The starting design was a 120-residue nanobody, modelled against a tetratricopeptide repeat protein 32-like protein (isoform X1) from Comatulida, of which this sequence may be a single domain.

Target: MNTDDLYEKAKILSAEGKNQEAQDMYTKTIELILGRLSDGDGSTSRPTRLVGVRNDMLSLAYNNRGHLRYLRVDFDEAVDDYTEAIKINEGLAIAYYNRGQIHYRLARFELGIADFEKCLELQPSFHEAELALKTAKQDKLERDMKTSPGEVVT

Starting nanobody: EVQLVESGGGLVQAGGSLRLSCAASGFSISGGIMYWYRQAPGKEREWVAAISTEGYTDYADSVKGRFTISRDNSKNTVYLQMNSLKPEDTAVYYCNVPAPGPGGRVSDYWGQGTQVTVSS

Here is the predicted structure of the unmutated complex.
Amino acid sequence: MNTDDLYEKAKILSAEGKNQEAQDMYTKTIELILGRLSDGDGSTSRPTRLVGVRNDMLSLAYNNRGHLRYLRVDFDEAVDDYTEAIKINEGLAIAYYNRGQIHYRLARFELGIADFEKCLELQPSFHEAELALKTAKQDKLERDMKTSPGEVVT
Amino acid sequence: EVQLVESGGGLVQAGGSLRLSCAASGFSISGGIMYWYRQAPGKEREWVAAISTEGYTDYADSVKGRFTISRDNSKNTVYLQMNSLKPEDTAVYYCNVPAPGPGGRVSDYWGQGTQVTVSS
């Protein structure tokens, strides 16, 4: 069984709404790519550098598992997965958008805004991030006005 | 046309309980994650709890073990059961649902909030 087969099975399971099975299959995909298979007897220096071979798939597998965790409201785990996706591919705009959404939902407006801004820097036509950024900035402004002393309005 | 109306707030002594309700109209809650937030005077709004469409839940650390979010899709209503209340729980409580829309979030729906006051 190879990583391509596991990855495609996970996508099919997710499309069928079998979210836990999809999450488990993405986990297996990630573990296979990272060389964390059972029987670690091949303990030679495994490439810690996943340059060019499966980096795109690994980043997407983390992002997609993060989304399944988000749907289950496993927010901390979802943020961790999106963060791993970003570490592997700093150009994956969707992962910044997805992480920013969780930050926004948890009222972490500064972190959400930063992620939405990075998403738009990478992909200026990302309309969902543009809207999310405007909303998060508005909510932050409203929070700051409620905590701001001394603005005189006549 | 979309409304969220919170109710069930009030004054309660520390250690007491309250059950908040959030009744939705103009849309069905069955398709989305539902959230509770709170905001005390002079403080940032903070997330309290969320419930998935399938009933999985998550909570802020400050309320974990004391608060329970639930949903009743037949009544189009979300609840927050608050037990072992502390003065630190004093806040206006809001429910929230992401608005449905093409290509992602267009806008959120918020209620007006319900006041919870916990006396020592």
């Amino acid at each position: 069984m190879n990583t391509d087969d596991l990855y495609e099975k996970a996508k099919i399971l997710s499309a069928e709404g079998k979210n836990q099975e999809a999450q488990d299959m993405y986990t297996k995909t990630i573990e296979l790519i990272l060389g964390r298979l059972s029987d670690g007897d091949g303990s030679t220096s495994r490439p810690t550098r996943l340059v060019g071979v499966r980096n795109d798939m690994l980043s997407l597998a983390y992002n997609n598992r993060g989304h399944l965790r988000y749907l289950r409201v496993d927010f901390d785990e979802a943020v961790d997965d999106y963060t791993e996706a970003i570490k592997i591919n700093e150009g994956l705009a969707i992962a910044y958008y997805n992480r920013g959404q969780i930050h926004y939902r948890l009222a972490r407006f500064e972190l959400g805004i930063a992620d939405f801004e990075k998403c738009l820097e990478l992909q200026p036509s990302f309309h969902e991030a543009e809207l999310a950024l405007k909303t998060a900035k508005q909510d932050k402004l409203e929070r700051d006005m409620k905590t701001s002393p001394g603005e005189v309005v006549t | 046309e979309v409304q969220l109306v919170e109710s069930g707030g009030g004054l309660v002594q520390a250690g007491g309980s309250l059950r908040l309700s959030c009744a939705a109209s103009g849309f069905s809650i069955s398709g989305g994650i539902m959230y509770w937030y709170r905001q005390a005077p002079g403080k940032e709004r903070e997330w309290v709890a969320a419930i998935s469409t399938e009933g999985y839940t998550d909570y802020a650390d400050s309320v974990k073990g004391r608060f329970t979010i639930s949903r009743d899709n037949s009544k189009n209503t979300v609840y927050l059961q608050m037990n072992s209340l502390k003065p630190e729980d004093t806040a206006v409580y809001y429910c929230n649902v992401p608005a449905p829309g093409p290509g992602g979030r267009v806008s959120d729906y918020w209620g007006q909030g319900t006041q919870v006051t916990v006396s020592s």

Residues are numbered sequentially along each chain, not by an antibody scheme. All structures and effects came from comparing computed models, and none was measured.

The nanobody lay against a mostly helical surface, using both its CDRs and its framework. From CDR1, Ile33 rested on the target's Tyr70 and Val73, and Tyr35 on its Phe75 and Arg105. From CDR2, Ala50, Tyr56 and Asp58 met the target's Phe75, Arg72 and Val73, respectively. Framework Trp47 covered the target's Phe75 and Leu106, while Glu44 and Arg45 formed salt bridges to its Arg143 and Asp139.

The target's Arg105 was also approached by the binder's Tyr37 and, from CDR3, by Asn96, Pro98 and Asp108. The binder had an Arg105 of its own, close to its namesake. Each step edited the parent sequence, meaning the best design up to that point.

## Step 1: Thr53Ser + Pro98Glu

The predicted effect of Thr53Ser + Pro98Glu was positive. Position 53 in CDR2 had no stable contact with either side chain. In CDR3, Pro98 had simply leaned on the target's Arg105, whereas Glu98 kept that contact, added a salt bridge to it and hydrogen-bonded to the target's Tyr70. The binder's Asp108 lost its hydrogen bond to the target's Tyr104. A carboxylate beside an arginine is the likelier source of the gain, although the edits were not tested apart. Both were carried forward.

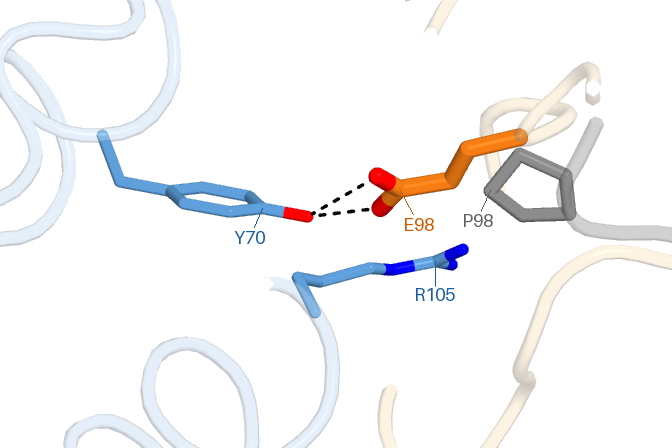
Pro98Glu beside the target's Tyr70 and Arg105, with the old side chain in gray, the new one in orange and target residues in blue. Here and below, any dashes link polar atoms that lie close in one sampled model; the description keeps to bonds found in a majority of the models.

## Step 2: Glu98Leu

With Glu98Leu, the modelled interaction became much weaker. The nanobody could no longer be placed reliably. Leucine is of roughly similar size to glutamate, but can neither pair with the target's Arg105 nor hydrogen-bond to its Tyr70, which suggested that this site rewarded polar chemistry. Glu98 stayed.

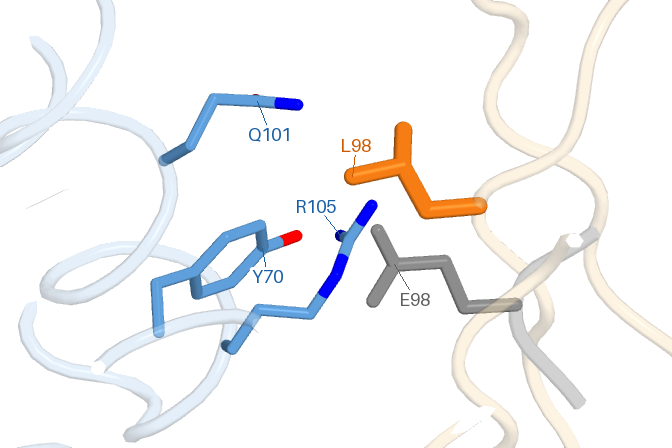
Glu98Leu with the target's Tyr70, Gln101 and Arg105.

## Step 3: Arg105Leu

Arg105Leu, in the binder's CDR3, was computed to be unfavorable. The arginine had only grazed the target's Tyr97. Leucine brushed that residue and the target's Gln101, Arg105 and Glu128, and the binder's Asn96 gained a hydrogen bond to the target's Arg105. These contacts did not explain the loss, and the edit was dropped.

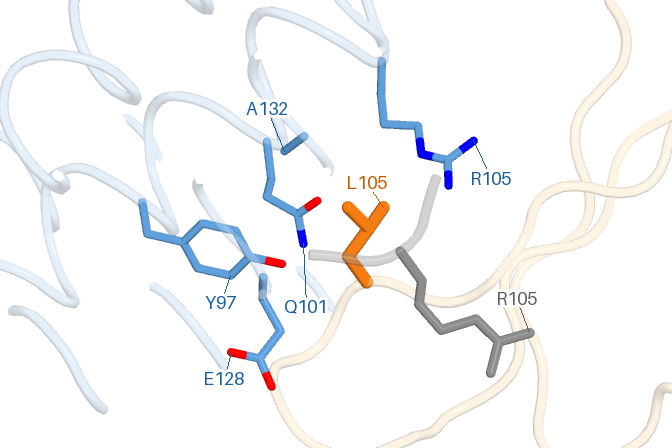
The binder's Arg105Leu among the target's Tyr97, Gln101, Arg105, Glu128 and Ala132.

## Step 4: Ile51Val

Predicted affinity was higher with Ile51Val. This CDR2 residue made only glancing contact with the target's Val73, before and after losing a methylene group. The interface offered no explanation, though a small change in how the loop was supported is conceivable. Val51 joined the parent sequence.

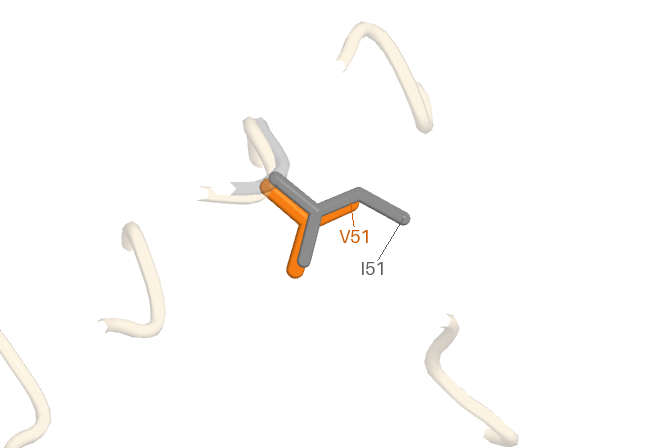
Ile51Val, with no target residue near enough to be drawn.

## Step 5: Arg105Leu

On the parent sequence that now held Val51, the binder's Arg105Leu had a strongly negative predicted effect. Here the arginine lightly touched the target's Glu128 and Leu131, and leucine found no lasting partner. A long-range attraction to Glu128 may have been lost, but such faint contacts hardly accounted for so large a drop. The arginine was retained.

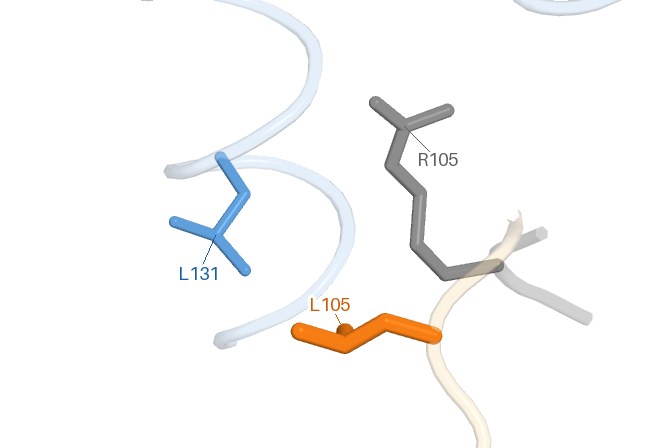
The binder's Arg105Leu near the target's Leu131, with the old binder laid onto the new pose.

## Step 6: Gly104Ala

Gly104Ala left predicted affinity essentially unchanged. Neither residue at this CDR3 position engaged the target consistently, so the loop apparently had room for a methyl group but nothing to gain from it. The parent sequence kept its glycine.

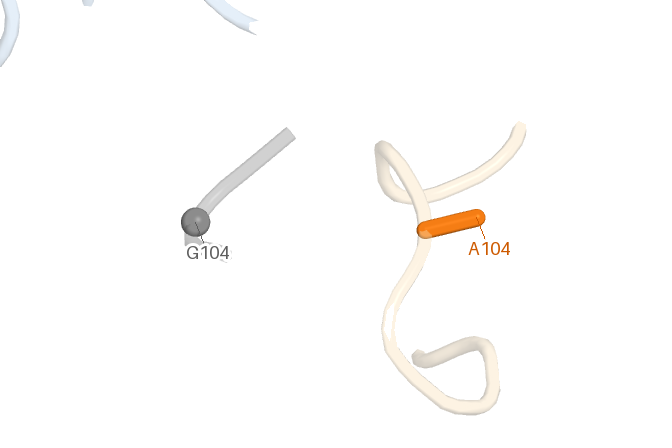
Gly104Ala, with the old binder laid onto the new pose and no target residue close enough to show.

## Step 7: Tyr56Leu

Tyr56Leu was computed to be highly unfavorable. In CDR2, Tyr56 had lain against the target's Arg72, and with leucine there was no dependable binding geometry. An aromatic ring offers arginine a flat face and the possibility of a cation–π interaction, which a branched aliphatic side chain probably could not replace. Tyr56 remained.

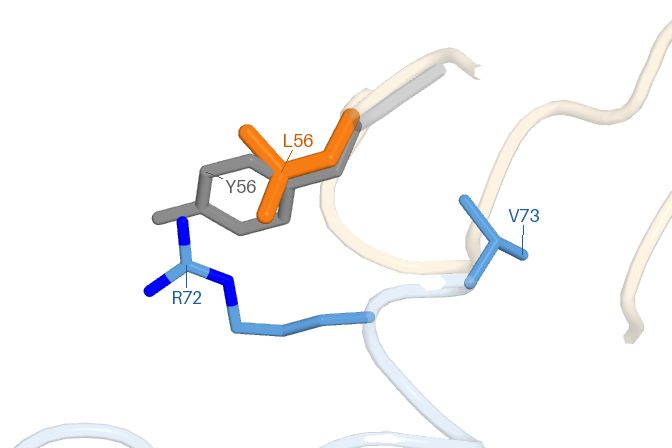
Tyr56Leu by the target's Arg72 and Val73, with the variant laid onto the earlier design's pose.

## Step 8: Tyr35Gln

Tyr35Gln made the modelled interaction far weaker. The CDR1 tyrosine had spanned the target's Phe75 and Arg105, and the glutamine variant settled into no convincing position. A ring suits both an aromatic neighbor and an arginine, while a slimmer, flexible amide presumably filled the space poorly. The edit was discarded.

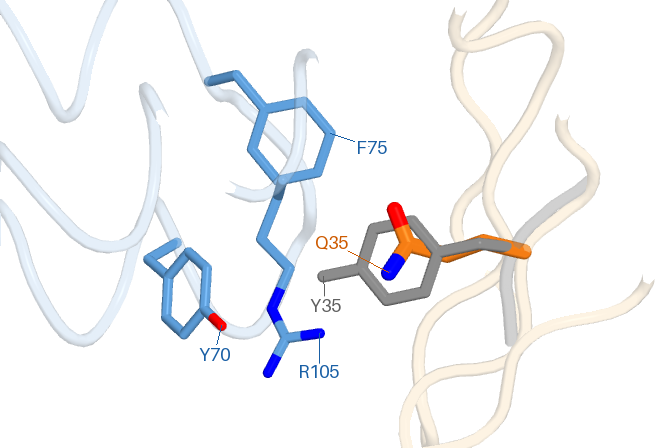
Tyr35Gln with the target's Tyr70, Phe75 and Arg105, the variant laid onto the earlier design's pose.

## Step 9: Glu54Leu

Predicted affinity fell sharply with Glu54Leu. Glu54 in CDR2 had merely skimmed the target's Gly17 and Asn19, yet its replacement left the placement of the whole nanobody uncertain. Putting a hydrophobic group at a polar edge may have been costly, but the contacts alone did not explain the result. Glu54 was kept.

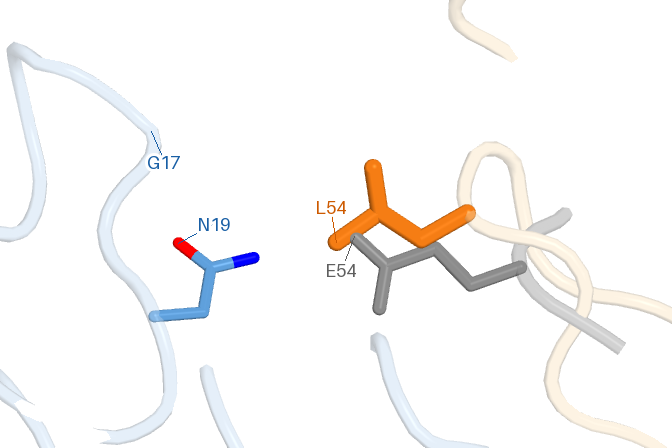
Glu54Leu near the target's Gly17 and Asn19.

## Step 10: Tyr35Arg + Gly104Tyr

The pair Tyr35Arg + Gly104Tyr had a large negative predicted effect. No trustworthy complex emerged. Arginine at 35 removed the ring from the target's Phe75 and Arg105 and would have brought positive charge toward the latter. Tyrosine at 104 added bulk to CDR3 where glycine had made no regular contact. The first change looked the more suspect, given step 8, but either could have contributed, and neither was adopted.

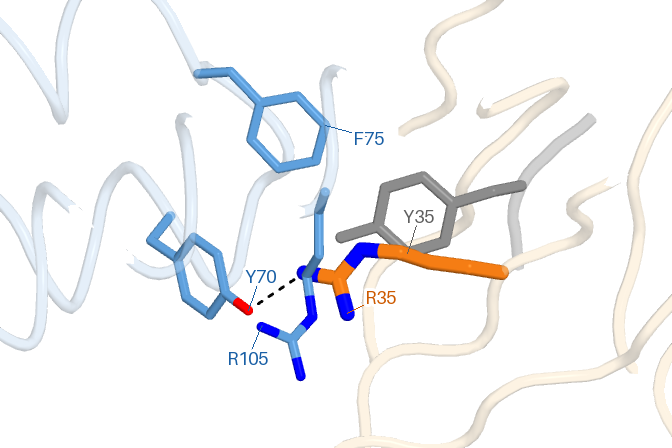
Tyr35Arg with the target's Tyr70, Phe75 and Arg105.

## Step 11: Thr57Ile + Arg105Lys

Together, Thr57Ile + Arg105Lys were computed to be very unfavorable. Position 57 in CDR2 stayed in marginal contact with the target's Val73. Lysine at the binder's 105 lost the arginine's light touch on the target's Glu128 and Leu131, and the binder's Ile33 came away from the target's Tyr70. Preserving the positive charge was therefore not enough in this pair, although the isoleucine could equally have been responsible. The parent sequence stood.

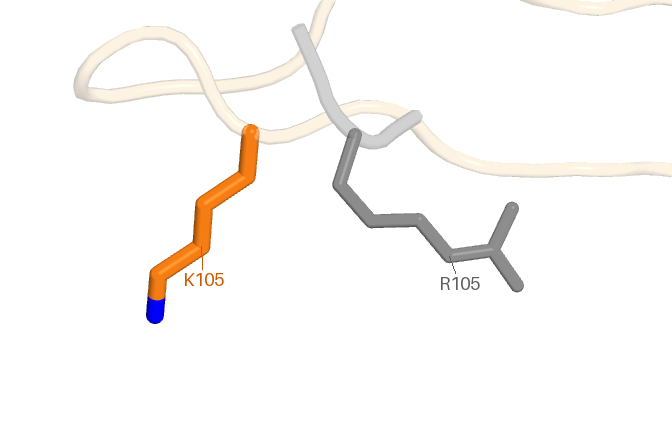
The binder's Arg105Lys, with the old binder laid onto the new pose and no target residue within drawing range.

## Step 12: Ile33Leu

With Ile33Leu, predicted affinity was much lower. In the parent sequence, this CDR1 isoleucine sat against the target's Tyr70 and Leu71. The variant docked differently, with Leu33 on the target's Val53, Asp56 and Leu60. Since the two residues are isomers, the original site probably depended on the β-branched shape as well as on hydrophobicity. Ile33 stayed.

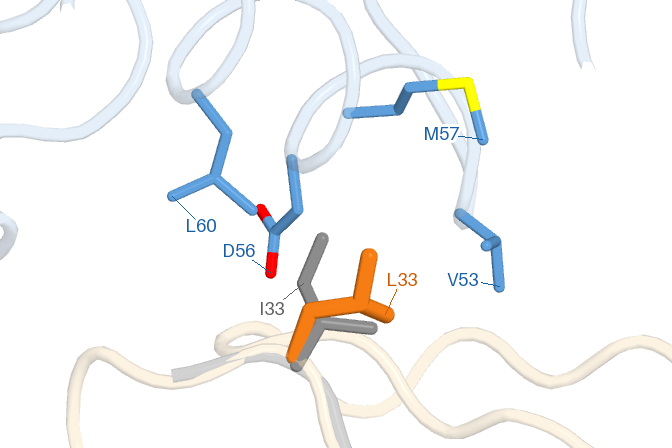
Ile33Leu with the target's Val53, Asp56, Met57 and Leu60, the old binder laid onto the new pose.

## Step 13: Asp58Asn

The modelled interaction became much stronger with Asp58Asn. In CDR2, Asp58 had rested against the target's Val73, and asparagine kept that contact while adding a hydrogen bond to the Val73 backbone. The two side chains are nearly identical in shape, but the amide can donate to a backbone carbonyl, which a carboxylate cannot. Removing a negative charge near the target's Asp74 may also have helped. Asn58 was carried forward.

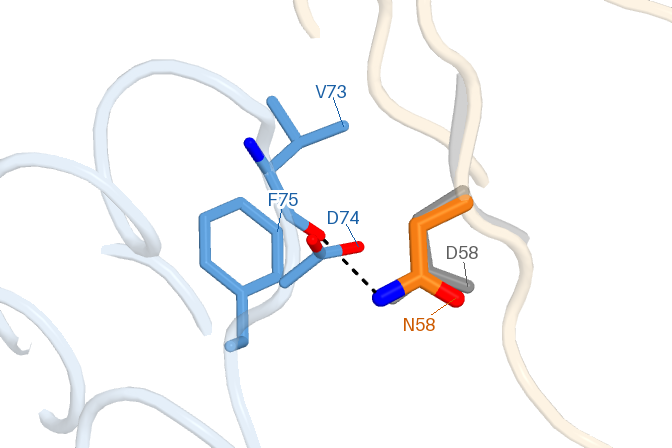
Asp58Asn beside the target's Val73, Asp74 and Phe75.

## Step 14: Ala50Ser

The predicted effect of Ala50Ser was about neutral. Both side chains at this CDR2 position nestled against the target's Val73 and Phe75. The added hydroxyl seemed to fit, but found no hydrogen-bonding partner on this hydrophobic patch. The parent sequence retained alanine.

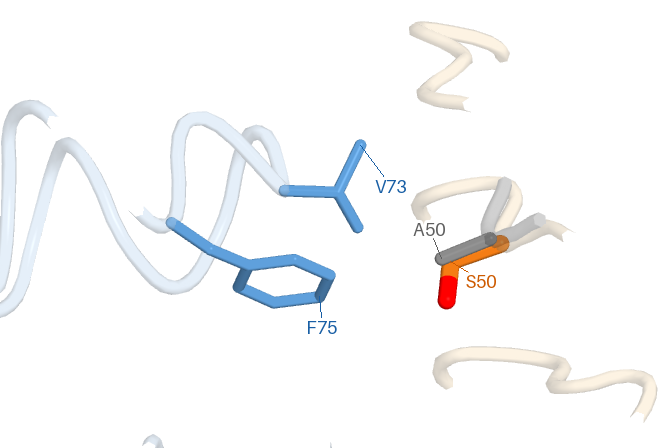
Ala50Ser against the target's Val73 and Phe75.

## Step 15: Ser52Met + Thr57Ile

Ser52Met + Thr57Ile lowered predicted affinity greatly. In CDR2, Ser52 had been tucked against the target's Arg72 and Val73, with Thr57 at the fringe of Val73, and the variant could not be positioned with any certainty. Methionine may have been too large for the serine's space. However, Thr57Ile had also been present in step 11, so the cause remained open. Both edits were dropped.

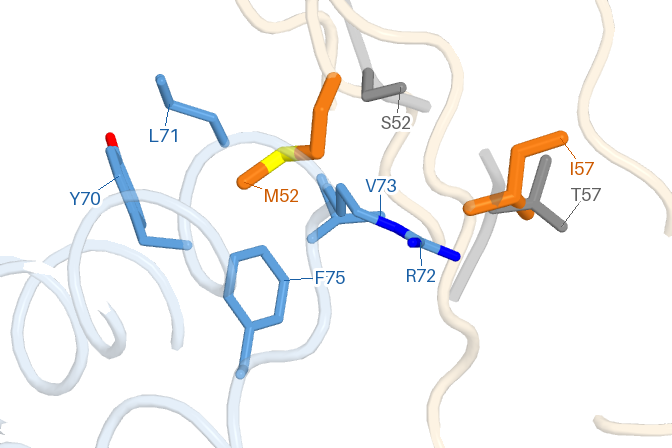
Ser52Met + Thr57Ile with the target's Tyr70, Leu71, Arg72, Val73 and Phe75, the variant laid onto the earlier design's pose.

## Step 16: Tyr35Arg + Ala50Ile

For Tyr35Arg + Ala50Ile, the computed effect was strongly unfavorable. The nanobody shifted to another pose, in which Arg35 had no persistent partner and Ile50 met the target's Val53 instead of Val73 and Phe75. Both original residues had bordered the target's Phe75, so losing the ring, crowding the alanine's space, or both could have disrupted that patch. Neither edit was kept.

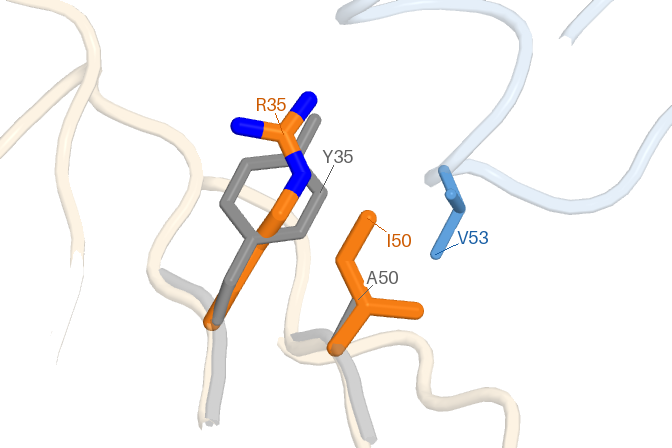
Tyr35Arg + Ala50Ile with the target's Val53, the old binder laid onto the new pose.

## Step 17: Tyr35Gln + Glu98Ile

Tyr35Gln + Glu98Ile weakened the modelled interaction. Gln35 scarcely reached the target's Phe75 and Arg105. Ile98 still lay against that arginine, but without the salt bridge or the hydrogen bond to the target's Tyr70, while the binder's Ile33 gained contact with the target's Val73. The loss was milder than in step 2 or step 8. Perhaps Asn58 now helped hold the nanobody in place, or isoleucine suited position 98 better than leucine. The parent sequence was unchanged.

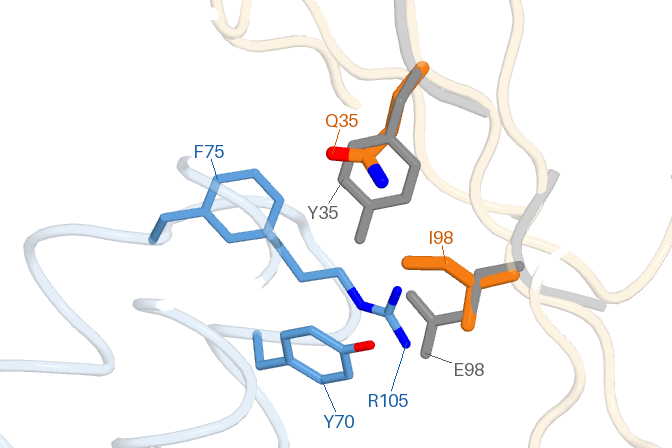
Tyr35Gln + Glu98Ile with the target's Tyr70, Phe75 and Arg105.

## Step 18: Ser52Asp

Ser52Asp had a negative predicted effect. Serine had touched both Arg72 and Val73 of the target, whereas aspartate kept only Arg72 and formed no salt bridge with it. A larger, charged group probably fitted poorly beside the valine, with no ion pair to compensate. Ser52 was retained.

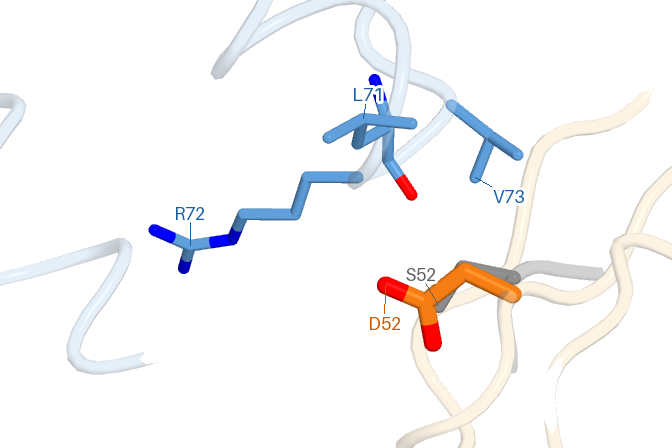
Ser52Asp by the target's Leu71, Arg72 and Val73.

## The final design and the target's preferences

The best design was the one from step 13, carrying Ile51Val + Thr53Ser + Asp58Asn + Pro98Glu. Its predicted affinity was much higher than that of the starting design, and its interface was modelled with confidence.

Final nanobody: EVQLVESGGGLVQAGGSLRLSCAASGFSISGGIMYWYRQAPGKEREWVAAVSSEGYTNYADSVKGRFTISRDNSKNTVYLQMNSLKPEDTAVYYCNVEAPGPGGRVSDYWGQGTQVTVSS

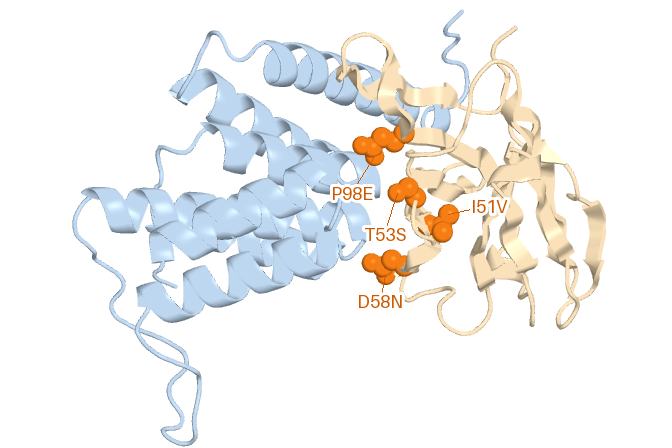
The final complex, with the target in pale blue, the binder in pale orange and the side chains that differ from the start as orange spheres.

The predictions favored a binder that covered the target's stretch from Tyr70 to Phe75 and surrounded its Arg105. Along that stretch, they preferred β-branched Ile33 on Tyr70, aromatic Tyr56 on Arg72 and a neutral hydrogen-bond donor, Asn58, at the Val73 backbone. Small residues suited the binder's positions 50 and 52, with alanine or serine at the first and serine at the second. At the target's Arg105, they favored the ring of Tyr35, shared with Phe75, and the carboxylate of Glu98, which also reached Tyr70.

The binder's Tyr37, Glu44, Arg45, Trp47 and Asp108 completed the interface but were never edited, so their preferences remained untested. The models also preferred Val51, Glu54 and Arg105 in the binder, for reasons the contacts left unclear.

The changes to avoid, by these predictions, were removing the ring at 35 or 56, making 98 aliphatic, swapping isoleucine for leucine at 33, placing an acid at 52 or 58, and putting leucine at 54 or 105. Bulky residues at 50, 52 and 104, and isoleucine at 57, also deserved caution, although they were only seen in unfavorable pairs.